The target is the protein component of ribonuclease P, the enzyme that trims the 5′ ends of precursor tRNAs, from the Cyanobacteriota/Melainabacteria group.

Target sequence: MVLEREIKAKAVVRFWRREEKREESVLLPKPERLSKASEIKATLKTRQYFSSTPLLSLVARDNARACSRLVVVTPKKLGNACKRNRIRRVICAAYCEIRHKIAKNIDLVVFPERPADDPSLAKSRKELHNCLIRAKLLCNA

Starting design, a 90-residue minibinder: DVRELARELRRIAIQLARALRKMYASGGSDEEADESLKRIRIDLNNLNEKLEEEYDKEKDEEKKRMLKILMEYVSEMFSASKDHELKDYD

Co-folded model of the target and the binder:
């Protein structure tokens, strides 16, 4: 029983990391991808920046790297793997359009809050932008 | 004012504790509790903005210190509302 739980936990972690790499390699270069479980958990624990809307939440922390990094966390409640991949791709695309406005280098963890069969890039961009403004992470105009 | 903001924090903390107990009891599958946590995160975000506004305009150092304490609680409660979604990373 204990061994089975450890095996299942490791398999889930490997699956999640594999899915993140596949999605982010389409939209983000490797240095801009946040992928280590320990770093994702540390970002949530540090809680330096956070924001929430009905469509998504984010948590972020300053990093000491040359660029910001992104992960989109999509739990199974959001749908099957196909639906979750679409949500991740759309949010990643929205991030790519906005990332130049981020005032500092951050590790950013984005949590979509609602399932979506056909996620809208325009809606995702607006919500991500609003979250970043409210968290005071964007350059002021 | 600081007392009103502290009362709002306490109210949200009670709601958070209730929602987390339901979420724990269901193994993460309680949809009503999940919807409550979403509303709580929005309320925490709004409360944090109010706290920051009061902190920026407050001149009394003791009251500013209290406001910082309240902001740290809000941040901690926000993270606690999301911890269950990261369980698969361990």
């Amino acid at each position: 029983m204990v061994l089975e739980r450890e095996i299942k936990a490791k398999a889930v972690v490997r699956f999640w990391r594999r899915e993140e790499k596949r999605e982010e390699s389409v939209l983000l270069p490797k240095p801009e991808r946040l992928s280590k479980a320990s770093e994702i958990k540390a970002t949530l624990k540090t809680r330096q920046y956070f924001s929430s809307t009905p469509l998504l939440s984010l948590v972020a922390r300053d990093n000491a790297r040359a660029c910001s990094r992104l992960v989109v966390v999509t739990p199974k409640k959001l749908g099957n793997a196909c639906k979750r991949n679409r949500i991740r791709r759309v949010i990643c695309a929205a991030y790519c359009e906005i990332r130049h406005k981020i005032a500092k280098n951050i590790d950013l963890v984005v949590f979509p809050e609602r399932p979506a069969d056909d996620p809208s890039l325009a809606k995702s961009r607006k919500e991500l932008h609003n979250c970043l403004i409210r968290a005071k992470l964007l350059c002021n105009a | 004012d600081v007392r009103e903001l502290a009362r709002e924090l306490r109210r949200i903390a009670i709601q958070l504790a209730r929602a987390l107990r339901k979420m724990y009891a269901s193994g993460g599958s309680d949809e009503e509790a999940d919807e409550s946590l979403k509303r709580i995160r929005i309320d925490l975000n709004n409360l944090n903005e109010k706290l920051e506004e009061e902190y920026d305009k407050e001149k009394d150092e003791e009251k500013k210190r209290m406001l910082k304490i309240l902001m740290e609680y809000v941040s901690e409660m926000f993270s606690a509302s999301k911890d269950h979604e990261l369980k698969d990373y361990d």

The target's site spanned a helix bearing I40 and L44, strands bearing F50, V59 and F111, and charged residues including R47, K77, E113 and R134. All structures and binding effects here were computed, and none was tested experimentally.

## Binder positions 42, 45 and 90

I42→F + N45→P + D90→E was predicted to make binding much weaker, and gave no reliable pose. Binder I42 had packed against target T53 and P54, while N45 hydrogen-bonded to target S51 and S52. Proline cannot make those bonds and may have disrupted the binder's second helix.

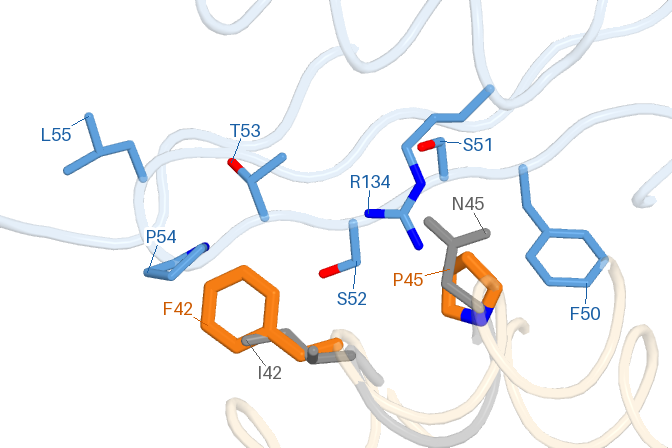
N45→P and I42→F, overlaid on the starting pose near target S51, S52, T53 and P54, with old side chains gray, new ones orange and target residues blue. Here and below, any dashes link polar atoms that lie close in one sampled model; the text follows the consensus of the predictions, so the two can differ.

## Positions 76, 85 and 86

E76→V + E85→K + L86→K brought a large loss in predicted affinity, again without a dependable pose. Binder E85 had paired with target K77, and L86 had rested on target K41, L44 and F111. Lysines probably suited neither this positive neighbor nor the hydrophobic patch.

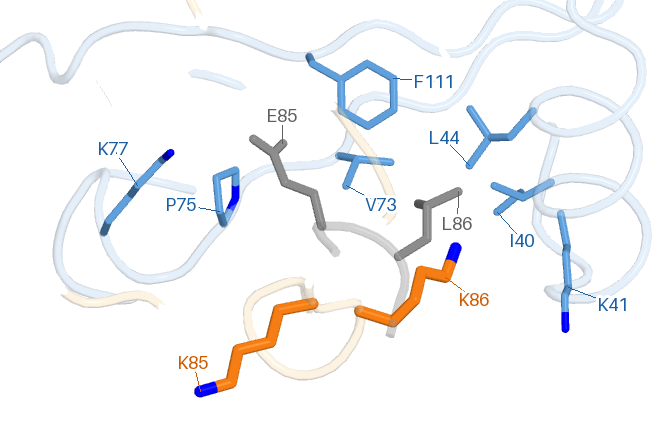
L86→K and E85→K beside target L44, K77 and F111.

## Positions 49, 78 and 86

Under E49→D + F78→Y + L86→M, the modeled interaction was strongly disfavored and the binder's placement uncertain. The mutations altered a salt bridge to target R134 and the packing around target F50 and F111, so the cause was unclear.

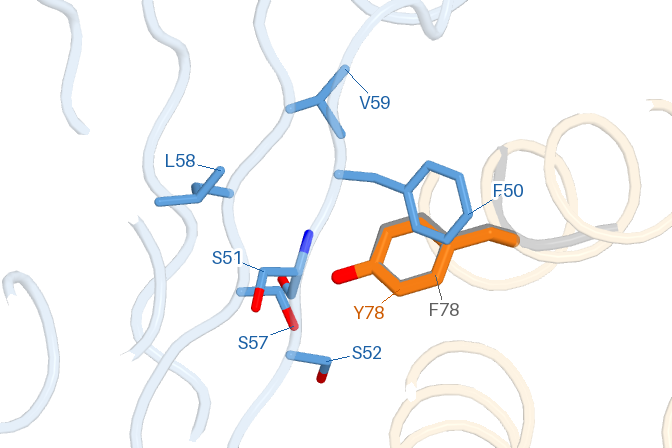
F78→Y, overlaid on the starting pose near target F50, S52 and V59.

## Position 79

With S79→V, the modeled complex seemed far more tightly bound, and this became the best design so far. Valine gave up serine's hydrogen bond to the backbone of target L44 but still packed against L44 and R47. A small hydrophobic group evidently suited that surface better.

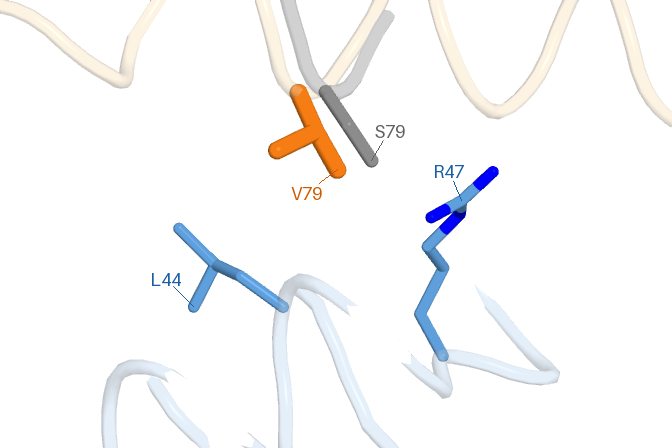
S79→V beside target L44 and R47.

## Positions 41, 52 and 90

R41→N + E52→D + D90→W left predicted binding about level with the best design so far, and was not kept. Binder position 41 lost its salt bridge to target E113, while D52 still reached target K136. Tryptophan traded a salt bridge with target K41 for packing on A37, I40 and K41, perhaps offsetting the loss.

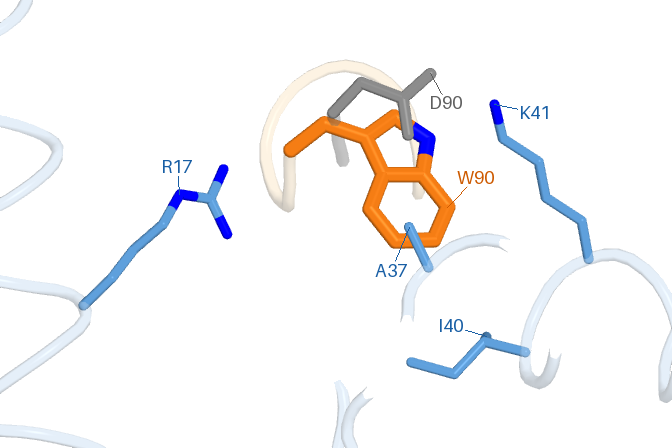
D90→W beside target A37, I40 and K41.

## Positions 41, 89 and 90

R41→N + Y89→H + D90→E sharply lowered predicted affinity. Histidine left tyrosine's spot on target I40 for V73 and T74, and binder position 90 switched from target K41 to R84 and R88. Since R41→N had also appeared in the preceding, neutral variant, the rearranged tail was the likelier cause.

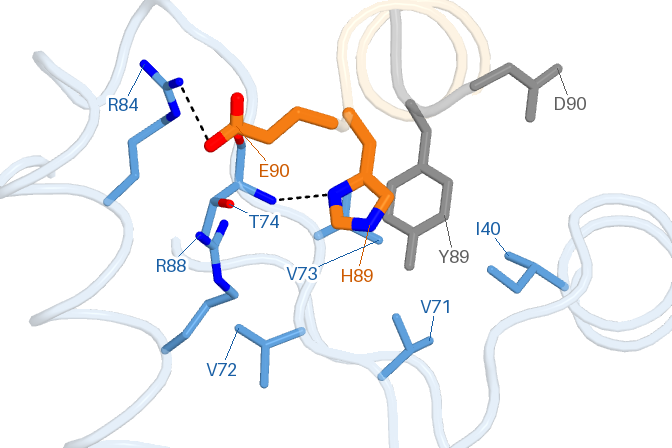
Y89→H and D90→E near target I40, V73, T74, R84 and R88.

## Position 75

Under S75→L, the computed interaction was heavily disfavored. Leucine packed on target R47 and F50 but lacked serine's side-chain hydrogen bond to R47, and packing on target S51 and S52 thinned. Its bulk may have nudged the binder away from the strand.

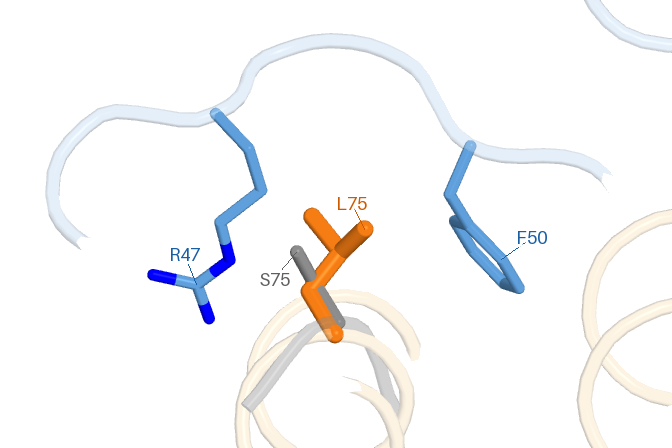
S75→L beside target R47 and F50.

## Positions 41, 75 and 79

With R41→Y + S75→I + V79→W, predicted binding was much looser, with no trustworthy pose. Tyrosine removed the charge that had paired with target E113, and the larger side chains at binder 75 and 79 plausibly crowded target L44, R47 and F50.

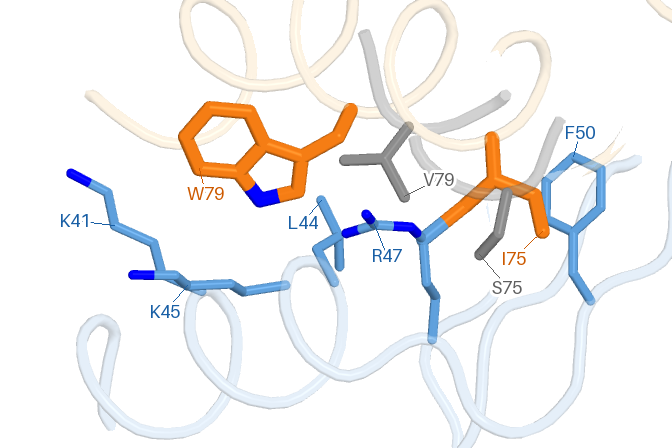
V79→W and S75→I near target L44, R47 and F50.

## Position 48

N48→V was predicted to weaken binding. Both side chains packed against target F50, so the contacts did not explain the drop.

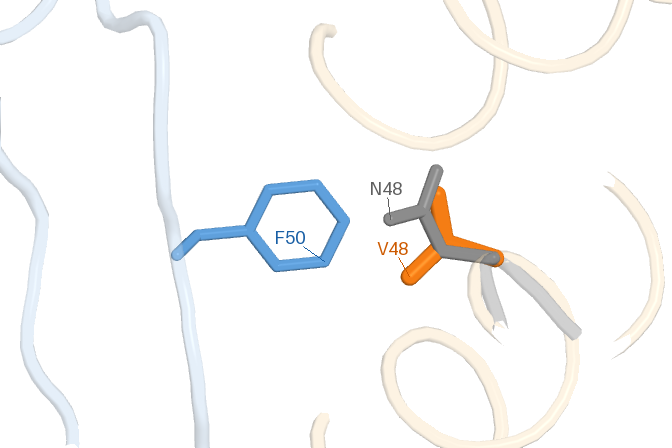
N48→V beside target F50.

## Position 74

V74→T made essentially no difference to predicted affinity and was not adopted. Threonine, shaped much like valine, kept the packing on target F50.

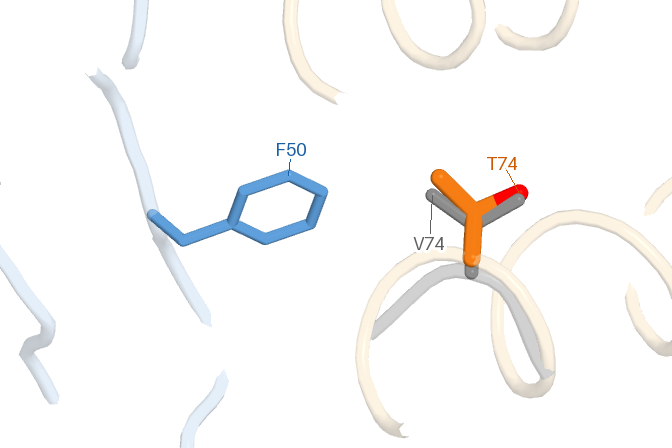
V74→T beside target F50.

## Positions 52, 75 and 82

Under E52→Q + S75→I + K82→N, the modeled interaction was far less favorable and the pose unresolved. The variant removed charges that had paired with target K136 and E113, and again put bulk at binder position 75.

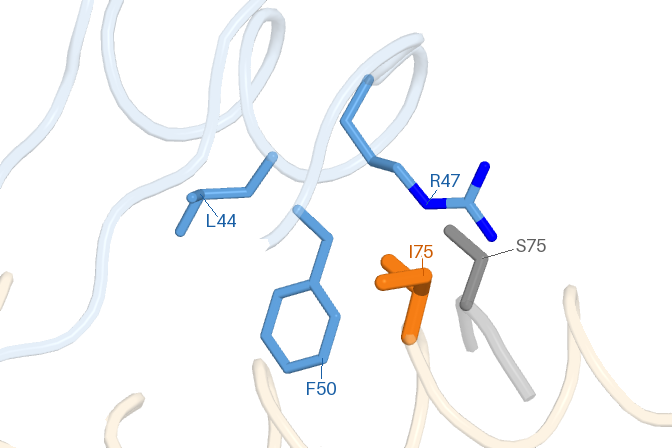
S75→I near target L44, R47 and F50.

## Positions 42, 45 and 75

With I42→Q + N45→S + S75→G, the modeled complex seemed more tightly bound, making this the best design so far. Glutamine preserved the packing on target S52, T53 and P54. Binder S45 kept the hydrogen bond to target S52's backbone and swapped one with S51 for one with R134. Glycine only grazed target R47 and F50, possibly easing a tight fit, though no mutation could be credited alone.

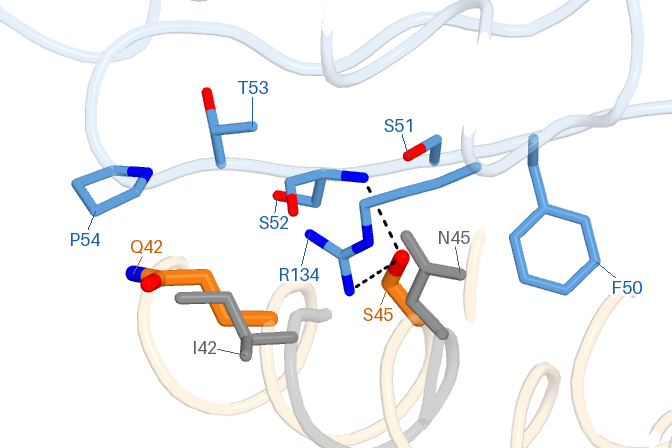
N45→S and I42→Q near target S51, S52, T53, P54 and R134.

## Positions 34, 89 and 90

D34→E + Y89→N + D90→P weakened predicted binding. Binder E34 kept the salt bridge to target K77 but came near the like charge of target E113. Asparagine held target V73 but lost I40, and proline made no steady contact. Repulsion and lost packing may both have mattered.

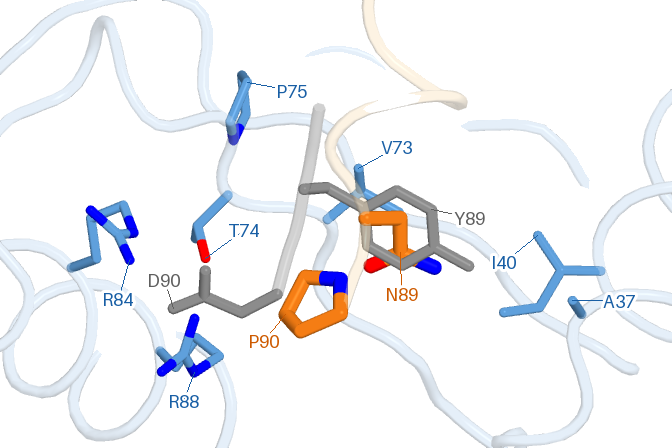
Y89→N and D90→P near target I40, V73 and T74.

## Positions 41, 78 and 79

R41→T + F78→L + V79→F reduced predicted affinity. Threonine lost the salt bridge to target E113. Leucine touched target R47 and F50 but gave up S51, S52, S57 and V59. Binder F79 added packing on target K41 and K45, apparently too little to compensate.

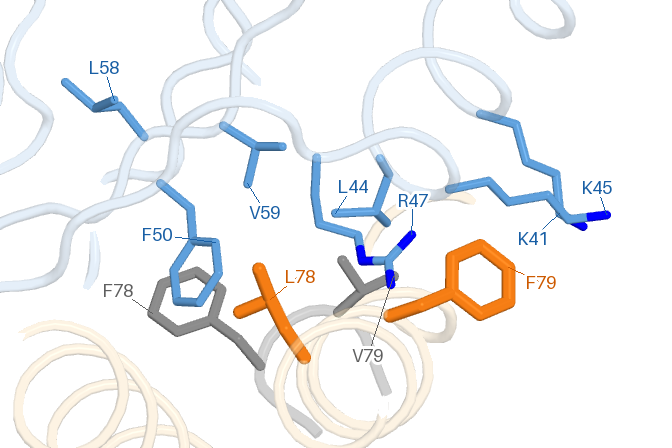
F78→L and V79→F near target K41, L44, K45, R47, F50 and V59.

## Positions 76, 82 and 90

Under E76→N + K82→I + D90→Q, the computed interaction was more favorable, and this became the best design so far. Asparagine hydrogen-bonded to target R47, which glutamate had only brushed. Isoleucine lost the salt bridge to target E113 but stayed on F111, while binder E85 and L86 gained packing nearby. Binder Q90 hardly touched the target. A snugger hydrophobic patch may have helped.

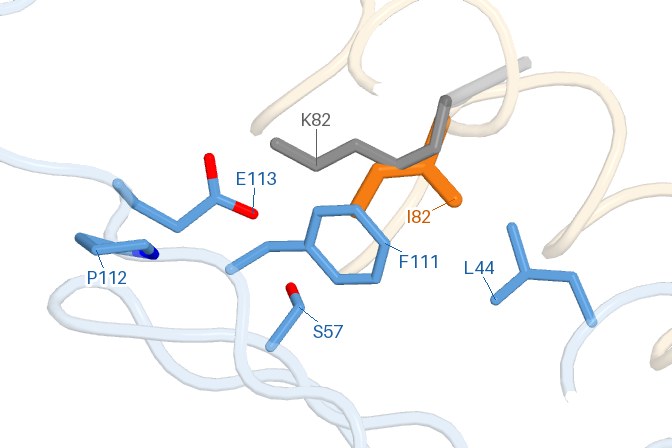
K82→I near target L44, F111 and E113.

## Position 76

With N76→K, the modeled complex seemed about as tightly bound, so asparagine stayed. Lysine lost the hydrogen bond to target R47, suggesting that this bond had contributed little.

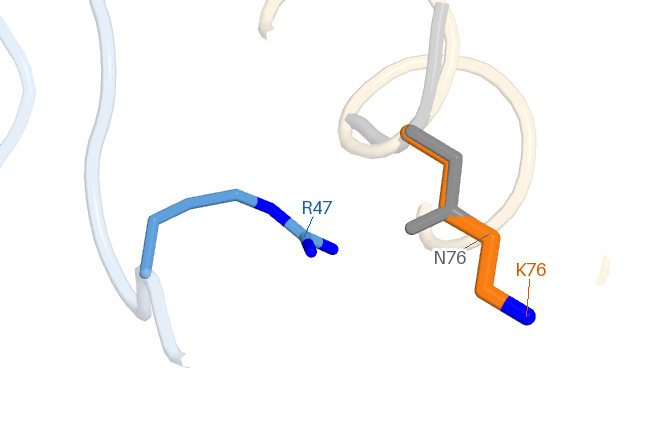
N76→K beside target R47.

## Positions 49, 78 and 90

E49→N + F78→Y + Q90→E was predicted to bind far more weakly. The salt bridge to target R134 became a hydrogen bond, and binder E90 made little contact. Tyrosine left target S51, S52 and V59 and hydrogen-bonded to E113. The pose shifted, and binder K38 and R41 lost hold of target E113. The new hydroxyl may have driven this, but both tyrosine variants also changed binder E49.

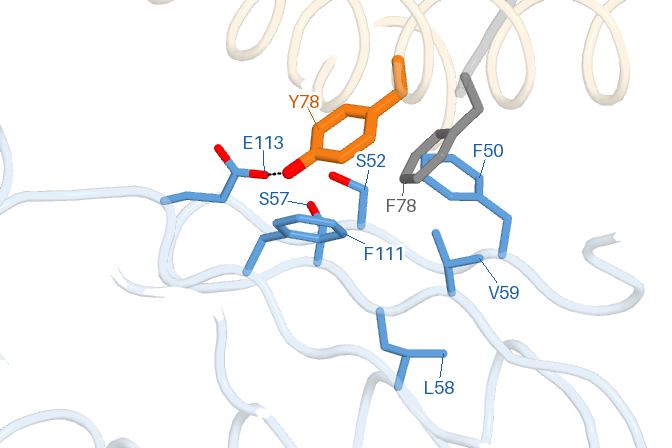
F78→Y near target F50, S57, V59, F111 and E113.

## What this target wants

The best design overall carried I42→Q + N45→S + S75→G + E76→N + S79→V + K82→I + D90→Q. It had a confidently modeled interface and was predicted to bind far better than the start.

Final sequence: DVRELARELRRIAIQLARALRKMYASGGSDEEADESLKRIRQDLSNLNEKLEEEYDKEKDEEKKRMLKILMEYVGNMFVASIDHELKDYQ

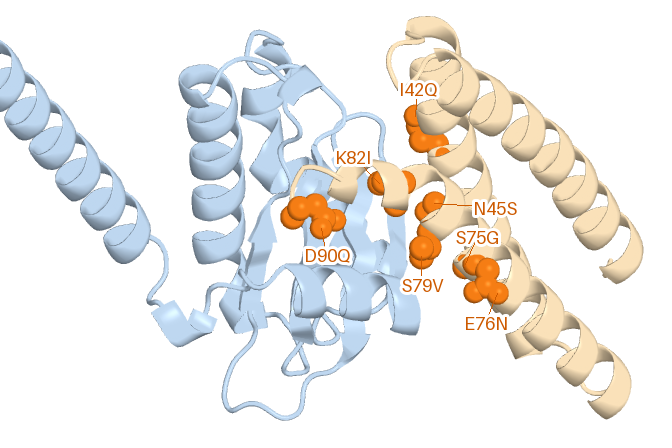
The final complex, with the target pale blue, the binder pale orange and side chains that differ from the start as orange spheres.

The predictions favored a hydrophobic center on the binder's third helix and tail: F78 against target F50 and V59, a compact V79 against target L44, I82 and L86 against target F111, and Y89 against target I40 and V73. Binder position 75 did best small, as glycine or serine. Around this center, the favored design paired binder D34 and E85 with target K77, E49 with target R134, E52 with target K136, E72 with target R47, and R41 with target E113. Polar Q42 and S45 followed the target from S51 to P54.

Binder positions 74 and 76 tolerated the single changes tried, whereas the predictions argued against leucine at 75 and valine at 48. On the weaker evidence of combined mutations, they also disfavored isoleucine at 75, aromatics at 79, proline at 45, lysines at 85 and 86, and replacing F78 or Y89.